Engineer: The target is the RRM domain of Multiple RNA-binding domain-containing protein 1 from Kluyveromyces lactis: VSIFIKNLNFSTTSQQLTEKFKPFNGFVVAQVKTKPDPKQPGKTLSMGFGFAEFKTKEQANAVISAMEGTILDGHKLQLKLSHR

The starting binder is an antibody Fv, numbered sequentially along each chain: VH: QVQLPESGPRLVKPSETLSLTCSVSGESIGSNEYIWTWIRQHPGKGLEWIGNILANGSTDYSPSLKTRLTISIDTSKNQFYLRLNSATAADTAVYYCARVDKELVSPSYVHLIIDVWGQGTTVTVSS VL: DIVMTQSPLSLPVTPGEPASISCRSSQSHVHSDGKIYVDWYLQKPGQSPQLLIYLTSNRASGVPDRFSGSGSGTYFTLKISRVEAEDVGVYYCMQSSENTITFGQGTKVEIK

Predicted starting complex, target first:
């Protein structure tokens, strides 16, 4: 079950997301969505959003309740379940 | 309330650059919550997407316009811009800027939703 | 690229009657794991487009419940249960991914 993570600082990394979400029960993976940087071959740009996956919907909802609106790198996190 | 007025010259000569400004009010374009877009509508025709920009300057362009197109952003002025080089009569249209929200469908697919539109500005390309 | 095809392109209506507009996509998925979702926009005469339906079936804020959206796979429908005079205009379906947006050609709804 995926949580959509919005309003990330463009500097926030997948490692930082992992450190924030890994302590929660059922954590699987967290990633920042990126795209290739056309100005710097071999490098990527953050798209300012990402996701975190959890084993169950109950675990994902608990994470949203705990983390919605908290600050990471100066930005207020916005969390919601992915649309299916 | 969020508003996105478009501005720029209404008449552009062929071969010159079409340039427009979207001035965003009611929120900061630097928040990273939204994507910012340009869309146009030819006379008597439907809507055509031009391109998107993120607050860090990252863009995605319509393949049909990509070679002539530059979209840029200035978060300190809360504005983003459209430049379309080598204008022709086929570029005559109403141009809209708009705000785009996002929804995660799957890890590889983010769906875009245009939730706020500017009022539109007509640009005519003619000698 | 995904092509969105609307039918009909012109839809004359009588107030009080139902109306239905279809939109067909050239593909059933955006990526291997992402099925198509469609949004609907209405452009009333002399106005900018406005969002009616997002993610196939969700009404946008302030949109009357006479508007409904449905569909899956490659076929999507917008329905107006009882058309009102204020519903005239051009309706567009839209598909998107994180890096592209594609509109249908539009359906002009007008009072006959």
């Amino acid at each position: 079950v995926s949580i959509f993570i919005k309003n990330l600082n463009f500097s926030t990394t997948s490692q930082q997301l992992t450190e924030k979400f890994k302590p929660f029960n059922g954590f699987v993976v967290a990633q920042v969505k990126t795209k290739p940087d056309p100005k710097q071959p071999g490098k990527t740009l953050s798209m300012g959003f990402g996701f975190a996956e959890f084993k169950t919907k109950e675990q994902a909802n608990a994470v949203i309740s705990a983390m919605e609106g908290t600050i990471l790198d100066g930005h207020k996190l916005q969390l919601k379940l992915s649309h299916r | 309330q969020v508003q996105l007025p478009e501005s720029g010259p209404r008449l552009v000569k062929p071969s010159e650059t079409l340039s427009l400004t979207c001035s965003v009010s009611g929120e900061s374009i630097g928040s990273n919550e939204y994507i910012w877009t340009w869309i146009r509508q030819h006379p008597g025709k439907g809507l055509e997407w031009i391109g998107n920009i993120l607050a860090n300057g990252s863009t995605d362009y319509s393949p049909s316009l990509k070679t002539r197109l530059t979209i840029s952003i200035d978060t300190s002025k809360n504005q983003f811009y459209l430049r379309l080089n080598s204008a022709t009569a086929a570029d005559t249209a109403v141009y809209y800027c708009a705000r785009v929200d996002k929804e995660l469908v799957s890890p590889s697919y983010v769906h875009l939703i245009i939730d706020v539109w500017g009022q539109g500005t007509t640009v005519t390309v003619s000698s | 690229d995904i092509v969105m095809t609307q039918s009909p392109l012109s839809l004359p209506v009588t107030p009080g009657e139902p109306a239905s507009i279809s939109c067909r996509s050239s593909q059933s998925h955006v990526h291997s794991d992402g099925k198509i979702y469609v949004d609907w926009y209405l452009q009333k005469p002399g106005q900018s487009p406005q969002l009616l339906i997002y993610l196939t079936s969700n009404r946008a804020s302030g949109v009357p419940d006479r508007f409904s959206g449905s569909g899956s796979g490659t076929y999507f429908t917008l329905k107006i249960s009882r058309v009102e005079a204020e519903d005239v205009g051009v309706y567009y379906c839209m598909q998107s991914s994180e890096n592209t947006i594609t509109f249908g050609q539009g359906t002009k709804v007008e009072i006959k």

Where do they meet?

Analyst: Mainly across the target's sheet and neighbouring loops. Heavy-chain CDR-H3 covers target Phe4, Phe49 and Phe51 and forms salt bridges with Lys6 and Lys80. CDR-H1 and CDR-H2 flank target Phe10, while the light chain reaches target Met47 and His83. All structures and binding effects here are model predictions, with nothing measured.

Engineer: Heavy-chain Val110 rests against target Phe49. Which binds more tightly, the V110P mutant or the starting design?

Analyst: The starting design is predicted to, by far, and remains the incumbent. Proline still meets Phe49, but light-chain Tyr37 and Glu98 lose target His83 and Met47. Its constrained backbone may reshape CDR-H3 and shift the light chain.

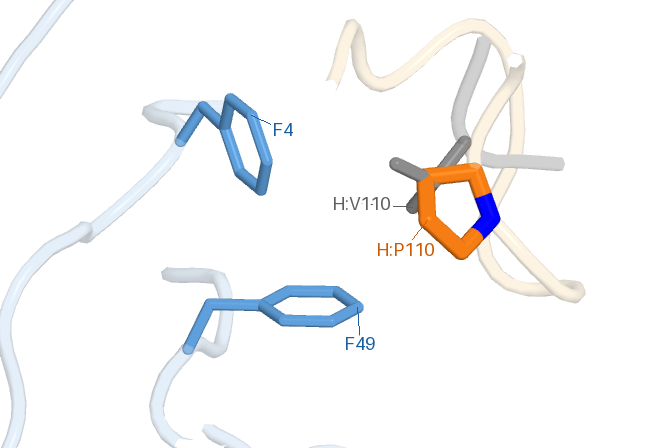
Heavy-chain V110P is shown near target Phe4 and Phe49, with the old side chain gray, the new one orange and target residues blue. Throughout, dashed lines are the polar contacts of just the one model drawn; the text follows the consensus of the predictions, so the two can differ.

Engineer: Heavy-chain Asn32 hydrogen-bonds to the target's Leu8 backbone and touches Phe10 and His75. Does N32S improve binding, or is it a liability?

Analyst: It improves predicted binding and becomes the incumbent. Serine keeps Leu8 and Phe10, gives up His75, and adds a hydrogen bond to the target's Gly48 backbone. A shorter polar side chain probably fits better between these loops.

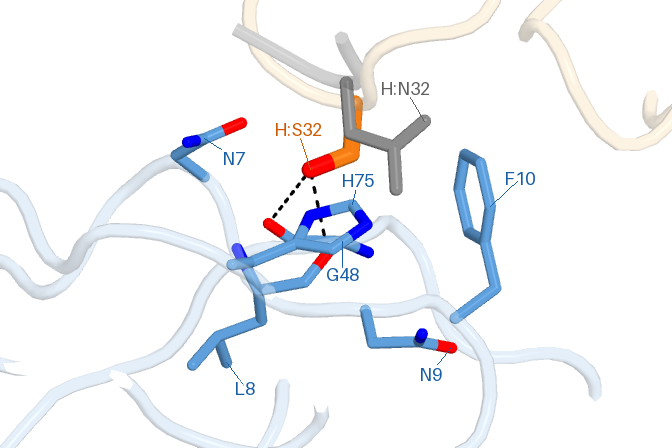
Heavy-chain N32S is shown with target Leu8, Phe10, Gly48 and His75.

Engineer: Heavy-chain Glu33 now only grazes target Lys6, Asn7 and Gln78, and heavy-chain Ser58 hydrogen-bonds to target Lys35. What does E33V+S58Y do?

Analyst: It strengthens modelled binding, and both substitutions carry forward. Valine sits against target Asn7, while tyrosine spreads over Lys35, Pro38, Leu45 and Met47. Heavy-chain Lys102 gains a backbone hydrogen bond to target Lys6, though heavy-chain Thr59 and Asp60 release Lys35. Covering that largely nonpolar patch plausibly helps, but neither substitution is tested alone.

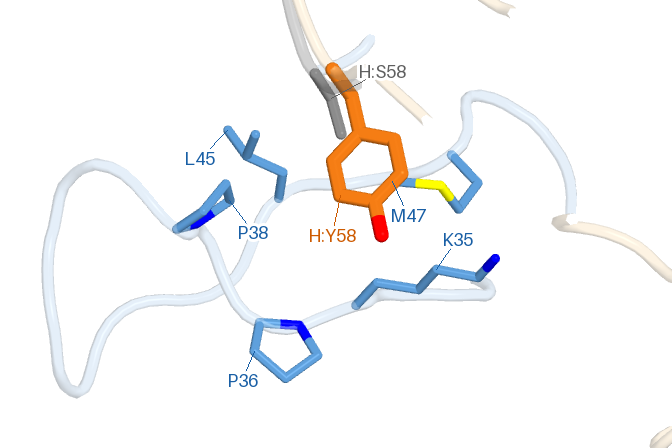
Heavy-chain S58Y is shown with target Lys35, Pro38, Leu45 and Met47.

Engineer: Take heavy-chain Y58V+V105W with light-chain E98W. Tyr58 covers that patch, Val105 skims target Ser82, His83 and Arg84, and Glu98 pairs with target Lys33 and touches Lys35. Does the mutant or the incumbent bind more tightly?

Analyst: The incumbent, by a large predicted margin. The heavy-chain tryptophan engages His83 and Arg84, but valine misses target Pro38 and Met47, and the light-chain tryptophan trades the salt bridge for Met47. Reduced coverage from heavy-chain 58 may contribute.

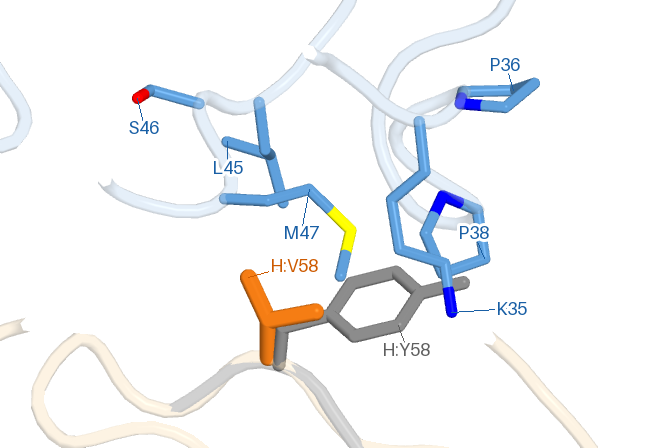
Heavy-chain Y58V is shown with target Lys35, Pro38, Leu45 and Met47.

Engineer: Heavy-chain Asp101 pairs with target Lys6. Heavy-chain Leu104 contacts target Phe4 and Ser82 and bonds backbone to backbone with His83, which light-chain Tyr37 also touches. Is heavy-chain D101S+L104F with light-chain Y37R an improvement or a liability?

Analyst: A predicted liability. Serine loses the salt bridge, phenylalanine loses Ser82, and arginine scarcely reaches the target. Taking away Lys6's charge partner is a plausible cost, though it is not isolated.

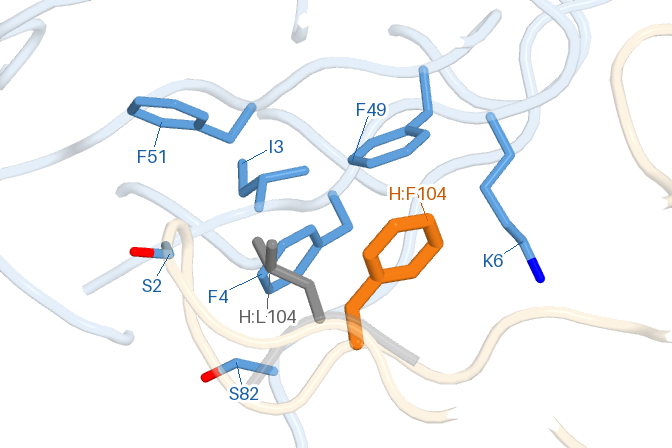
Heavy-chain L104F is shown with target Phe4, Phe51 and Ser82.

Engineer: What does heavy-chain L104M do alone, replacing that leucine on target Phe4 and Ser82?

Analyst: Nothing notable; computed binding holds steady, so leucine stays. Methionine keeps the old contacts and adds target Ser2 and Phe51. The extra packing may be offset by the cost of ordering a flexible side chain.

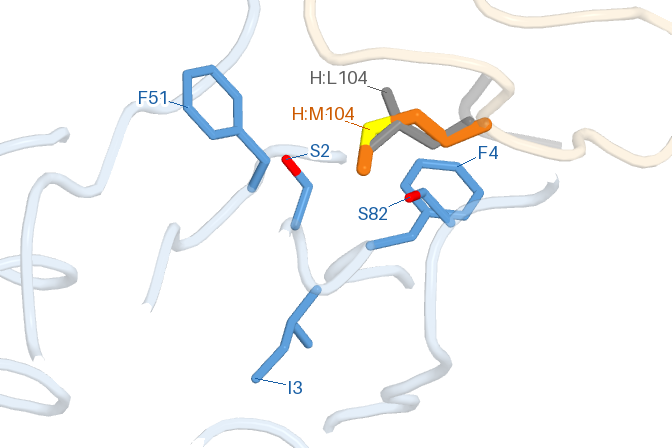
Heavy-chain L104M is shown with target Ser2, Phe4, Phe51 and Ser82.

Engineer: Heavy-chain Leu54 touches target Met47, light-chain Tyr37 meets target His83, and light-chain Glu98 meets target Lys33 and Lys35. How does heavy-chain L54M with light-chain Y37T+E98Y compare with the incumbent?

Analyst: The incumbent is expected to bind far more tightly. Methionine adds target Phe10, threonine leaves His83, and the new tyrosine lies on target Lys35, Met47 and Phe49 without a salt bridge. These contacts do not clearly explain so large a drop.

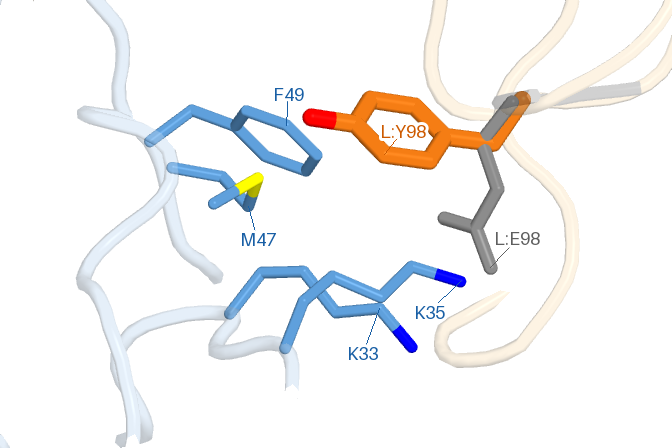
Light-chain E98Y is shown with target Lys33, Lys35, Met47 and Phe49.

Engineer: Heavy-chain Asn56 touches target Phe10 and hydrogen-bonds to the Ser46 backbone, while light-chain Tyr37 leans on target His83. Does heavy-chain N56Y with light-chain Y37F help or hurt?

Analyst: It hurts predicted binding badly. The antibody cannot be placed reliably, so its new contacts are unknown. A bulky ring may not fit where asparagine meets the target backbone, but that is conjecture.

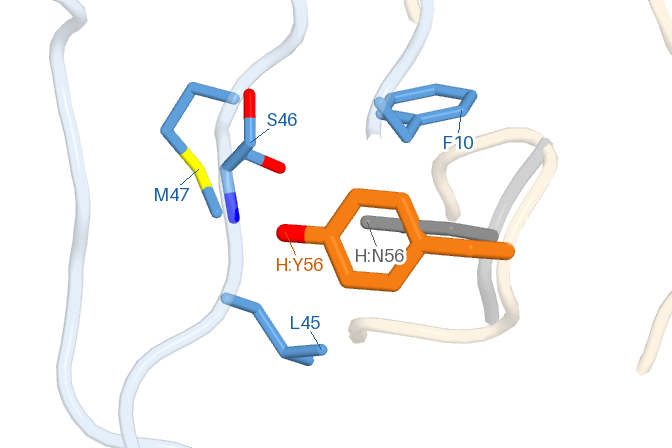
Heavy-chain N56Y is overlaid on the incumbent's pose, near target Phe10, Ser46 and Met47.

Engineer: Heavy-chain Ser32 bridges target Leu8 and Gly48, and heavy-chain Leu104 lies on target Phe4 and Ser82. What does S32M+L104F do to binding?

Analyst: It greatly weakens it in the prediction, leaving no dependable pose. Methionine lacks serine's hydroxyl and may crowd the loops, although the substitutions cannot be separated here.

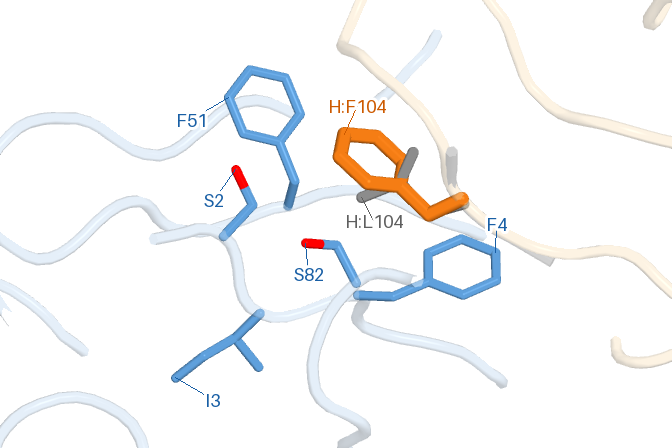
Heavy-chain L104F is shown with target Ser2, Phe4, Phe51 and Ser82.

Engineer: Consider heavy-chain L104F with light-chain N58H+E98F. The leucine sits as before, Asn58 brushes target His83, and Glu98 meets target Lys33 and Lys35. Which binds more tightly, mutant or incumbent?

Analyst: Neither; they are predicted to be equivalent, and the incumbent stays. Heavy-chain Phe104 adds target Phe51, histidine settles against His83, and light-chain Phe98 covers target Lys35, Met47 and Phe49. This suggests the Lys33 salt bridge is replaceable, and shifts suspicion from L104F to its earlier companions.

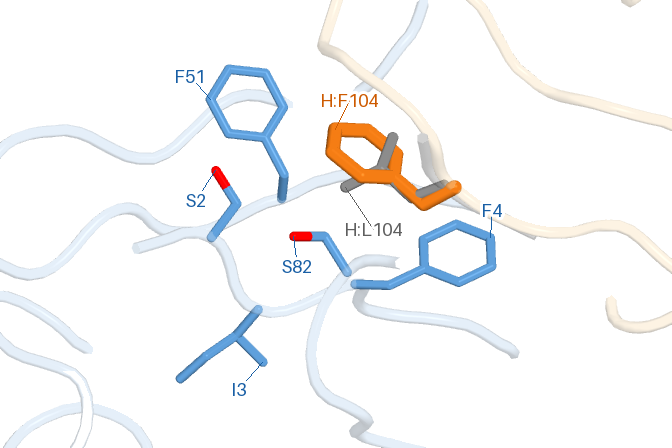
Heavy-chain L104F is shown beside target Phe4, Phe51 and Ser82.

Engineer: Heavy-chain S32F+L104A with light-chain L55F replaces the bridging serine, the leucine on target Phe4 and a leucine on target His83. Is that an improvement or a liability?

Analyst: A severe liability, as modelled. Alanine still reaches Phe4 and light-chain Phe55 keeps His83, but heavy-chain Phe32 touches only target Phe10. Losing serine's hydrogen bonds to the target backbone is a likely contributor.

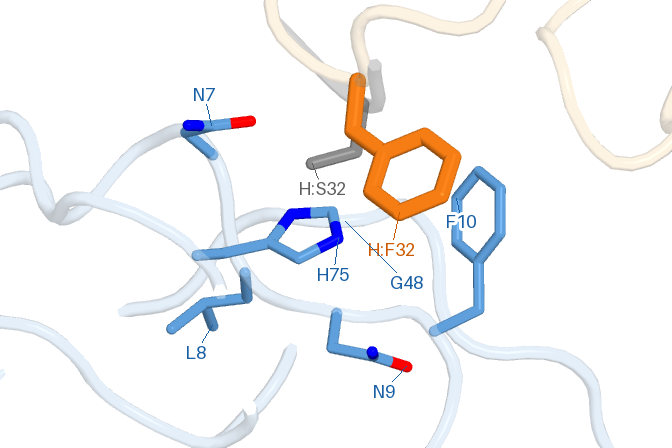
Heavy-chain S32F is shown with target Leu8, Phe10 and Gly48.

Engineer: What does heavy-chain S32N+V33D+V105I do? Besides that serine, it replaces Val33 on target Asn7 and Val105 at the fringe of the target's C-terminus.

Analyst: It sharply weakens computed binding. Asparagine bonds to target Leu8 but misses Gly48, aspartate keeps Asn7 and bonds to target Gln78, and isoleucine stays peripheral. Heavy-chain Lys102 also loses target Lys6. Undoing the favorable N32S probably explains part of the drop.

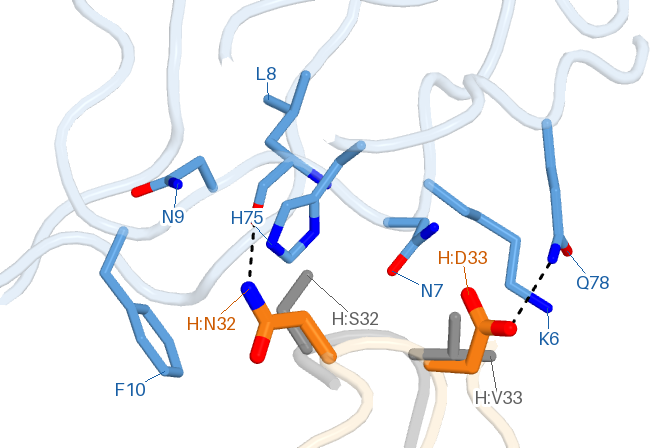
Heavy-chain S32N+V33D is shown with target Asn7, Leu8, Phe10 and Gln78.

Engineer: Heavy-chain S32W+L104V with light-chain Y37N changes residues touching target Gly48, Phe4 and His83, respectively. Is this mutant or the incumbent the tighter binder?

Analyst: The predictions strongly favor the incumbent. The mutant's placement is too uncertain to read contacts from, but the result fits the idea of limited room at heavy-chain 32.

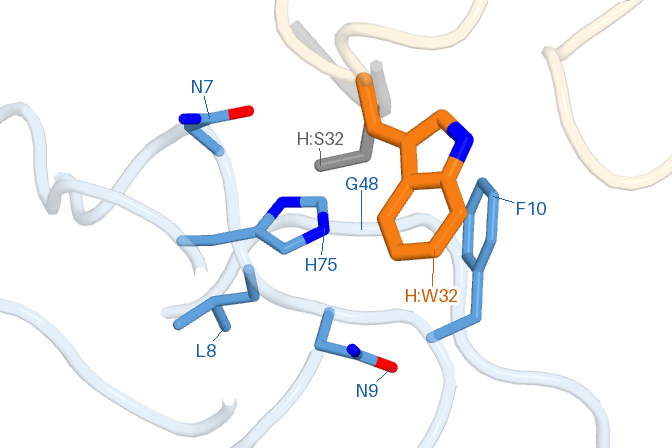
Heavy-chain S32W is shown with target Leu8, Phe10 and Gly48.

Engineer: Heavy-chain Leu54 touches target Met47, heavy-chain Glu103 pairs with target Lys80, and heavy-chain Leu104 contacts target Phe4 and Ser82. Does L54F+E103D+L104M help or hurt?

Analyst: It helps predicted binding and becomes the incumbent. Phenylalanine keeps Met47, aspartate keeps the salt bridge, and methionine again adds target Ser2 and Phe51. Since L104M alone is neutral, the gain may come from a ring against Met47, a shorter and less mobile acid, or the combination.

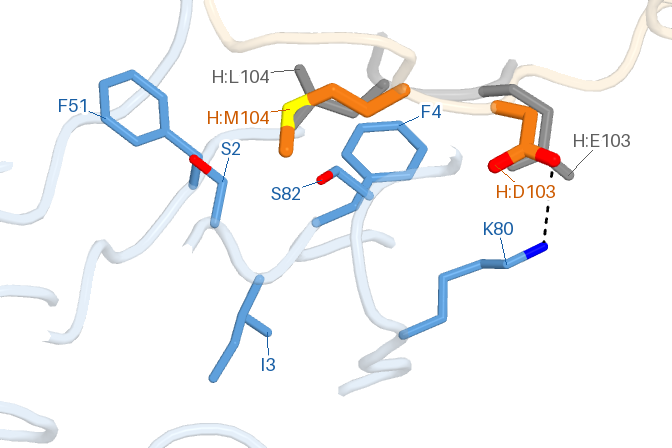
Heavy-chain E103D+L104M is shown with target Phe4, Phe51, Lys80 and Ser82.

Engineer: Light-chain Tyr37 still rests on target His83. What does Y37M do?

Analyst: Modelled binding holds steady, and tyrosine stays. Methionine also lies against His83, so this contact does not seem to require a ring.

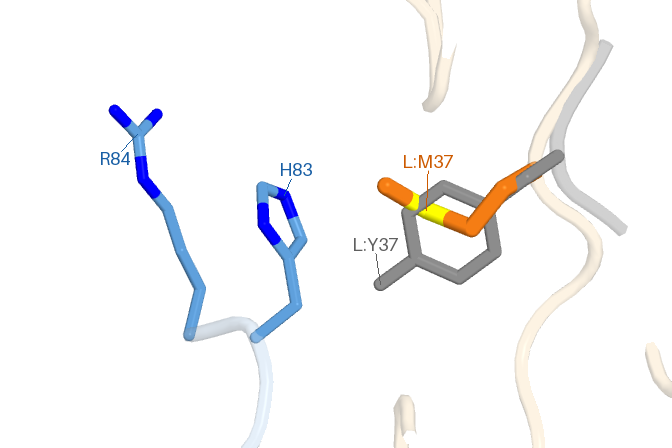
Light-chain Y37M is shown with target His83 and Arg84.

Engineer: And with light-chain Y37V at that same contact, which binds more tightly?

Analyst: Neither, by prediction, so the incumbent stands. Valine hardly reaches target His83, suggesting that this contact contributes little.

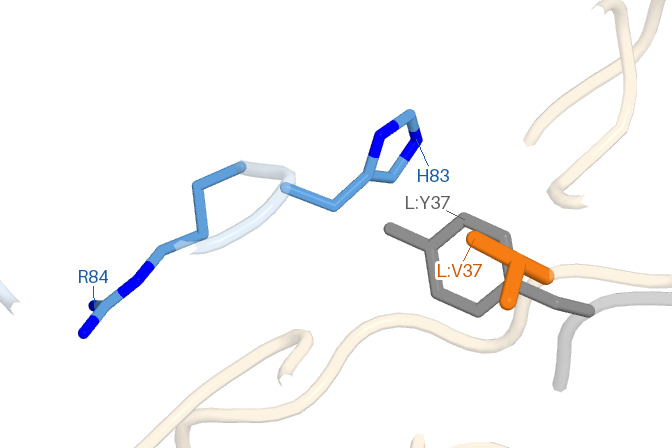
Light-chain Y37V is shown with target His83 and Arg84.

Engineer: Heavy-chain Tyr58 spans target Lys35, Pro38, Leu45 and Met47, while heavy-chain Val105 grazes target Ser82 and His83. Is Y58H+V105P an improvement or a liability?

Analyst: A large predicted liability. Histidine misses Pro38 and Met47, and proline remains marginal. Heavy-chain Asn56 and Lys102 lose their hydrogen bonds to target Ser46 and Lys6, although heavy-chain Asp60 regains Lys35. The smaller ring, a proline-altered CDR-H3, or both could be responsible.

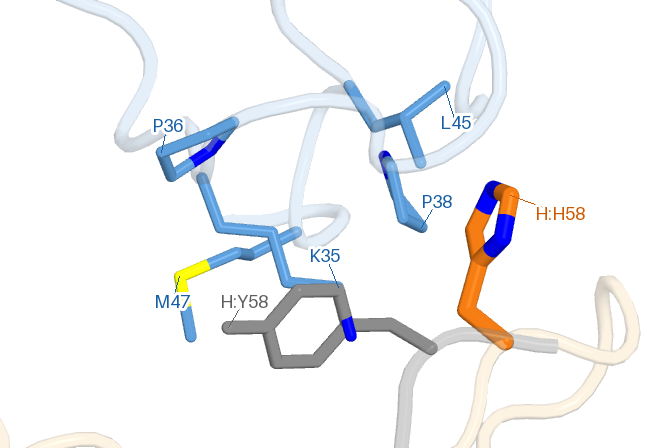
Heavy-chain Y58H is shown with target Lys35, Pro38, Leu45 and Met47.

Engineer: Which design is best overall?

Analyst: Heavy-chain N32S+E33V+L54F+S58Y+E103D+L104M with the original light chain. Its interface is modelled with confidence, and it is predicted to bind far better than the start: VH: QVQLPESGPRLVKPSETLSLTCSVSGESIGSSVYIWTWIRQHPGKGLEWIGNIFANGYTDYSPSLKTRLTISIDTSKNQFYLRLNSATAADTAVYYCARVDKDMVSPSYVHLIIDVWGQGTTVTVSS VL: DIVMTQSPLSLPVTPGEPASISCRSSQSHVHSDGKIYVDWYLQKPGQSPQLLIYLTSNRASGVPDRFSGSGSGTYFTLKISRVEAEDVGVYYCMQSSENTITFGQGTKVEIK

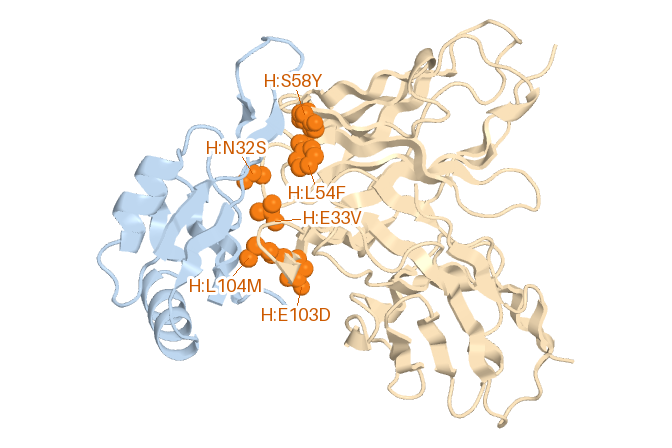
The whole final complex is shown with the target pale blue, the binder pale orange and side chains that differ from the start as orange spheres.

Engineer: So what does this target want from a binder?

Analyst: The predictions favor a small hydrogen-bonding residue at heavy-chain 32, where serine links the backbones of target Leu8 and Gly48. That is the only gain traced to a single substitution. They also favor a broad ring, tyrosine, at heavy-chain 58 over target Lys35, Pro38, Leu45 and Met47, accompanied by heavy-chain Val33 and Phe54.

In CDR-H3, the favored design has acids at heavy-chain 101 and 103 facing target Lys6 and Lys80, and a hydrophobic side chain at heavy-chain 104 on target Phe4, where leucine and methionine both serve. Light-chain 37 tolerates methionine or valine.

The predictions argue against bulk at heavy-chain 32 and proline at heavy-chain 110. On the weaker evidence of combined substitutions, they also discourage shrinking heavy-chain Tyr58, enlarging heavy-chain Asn56 or removing the charge of heavy-chain Asp101.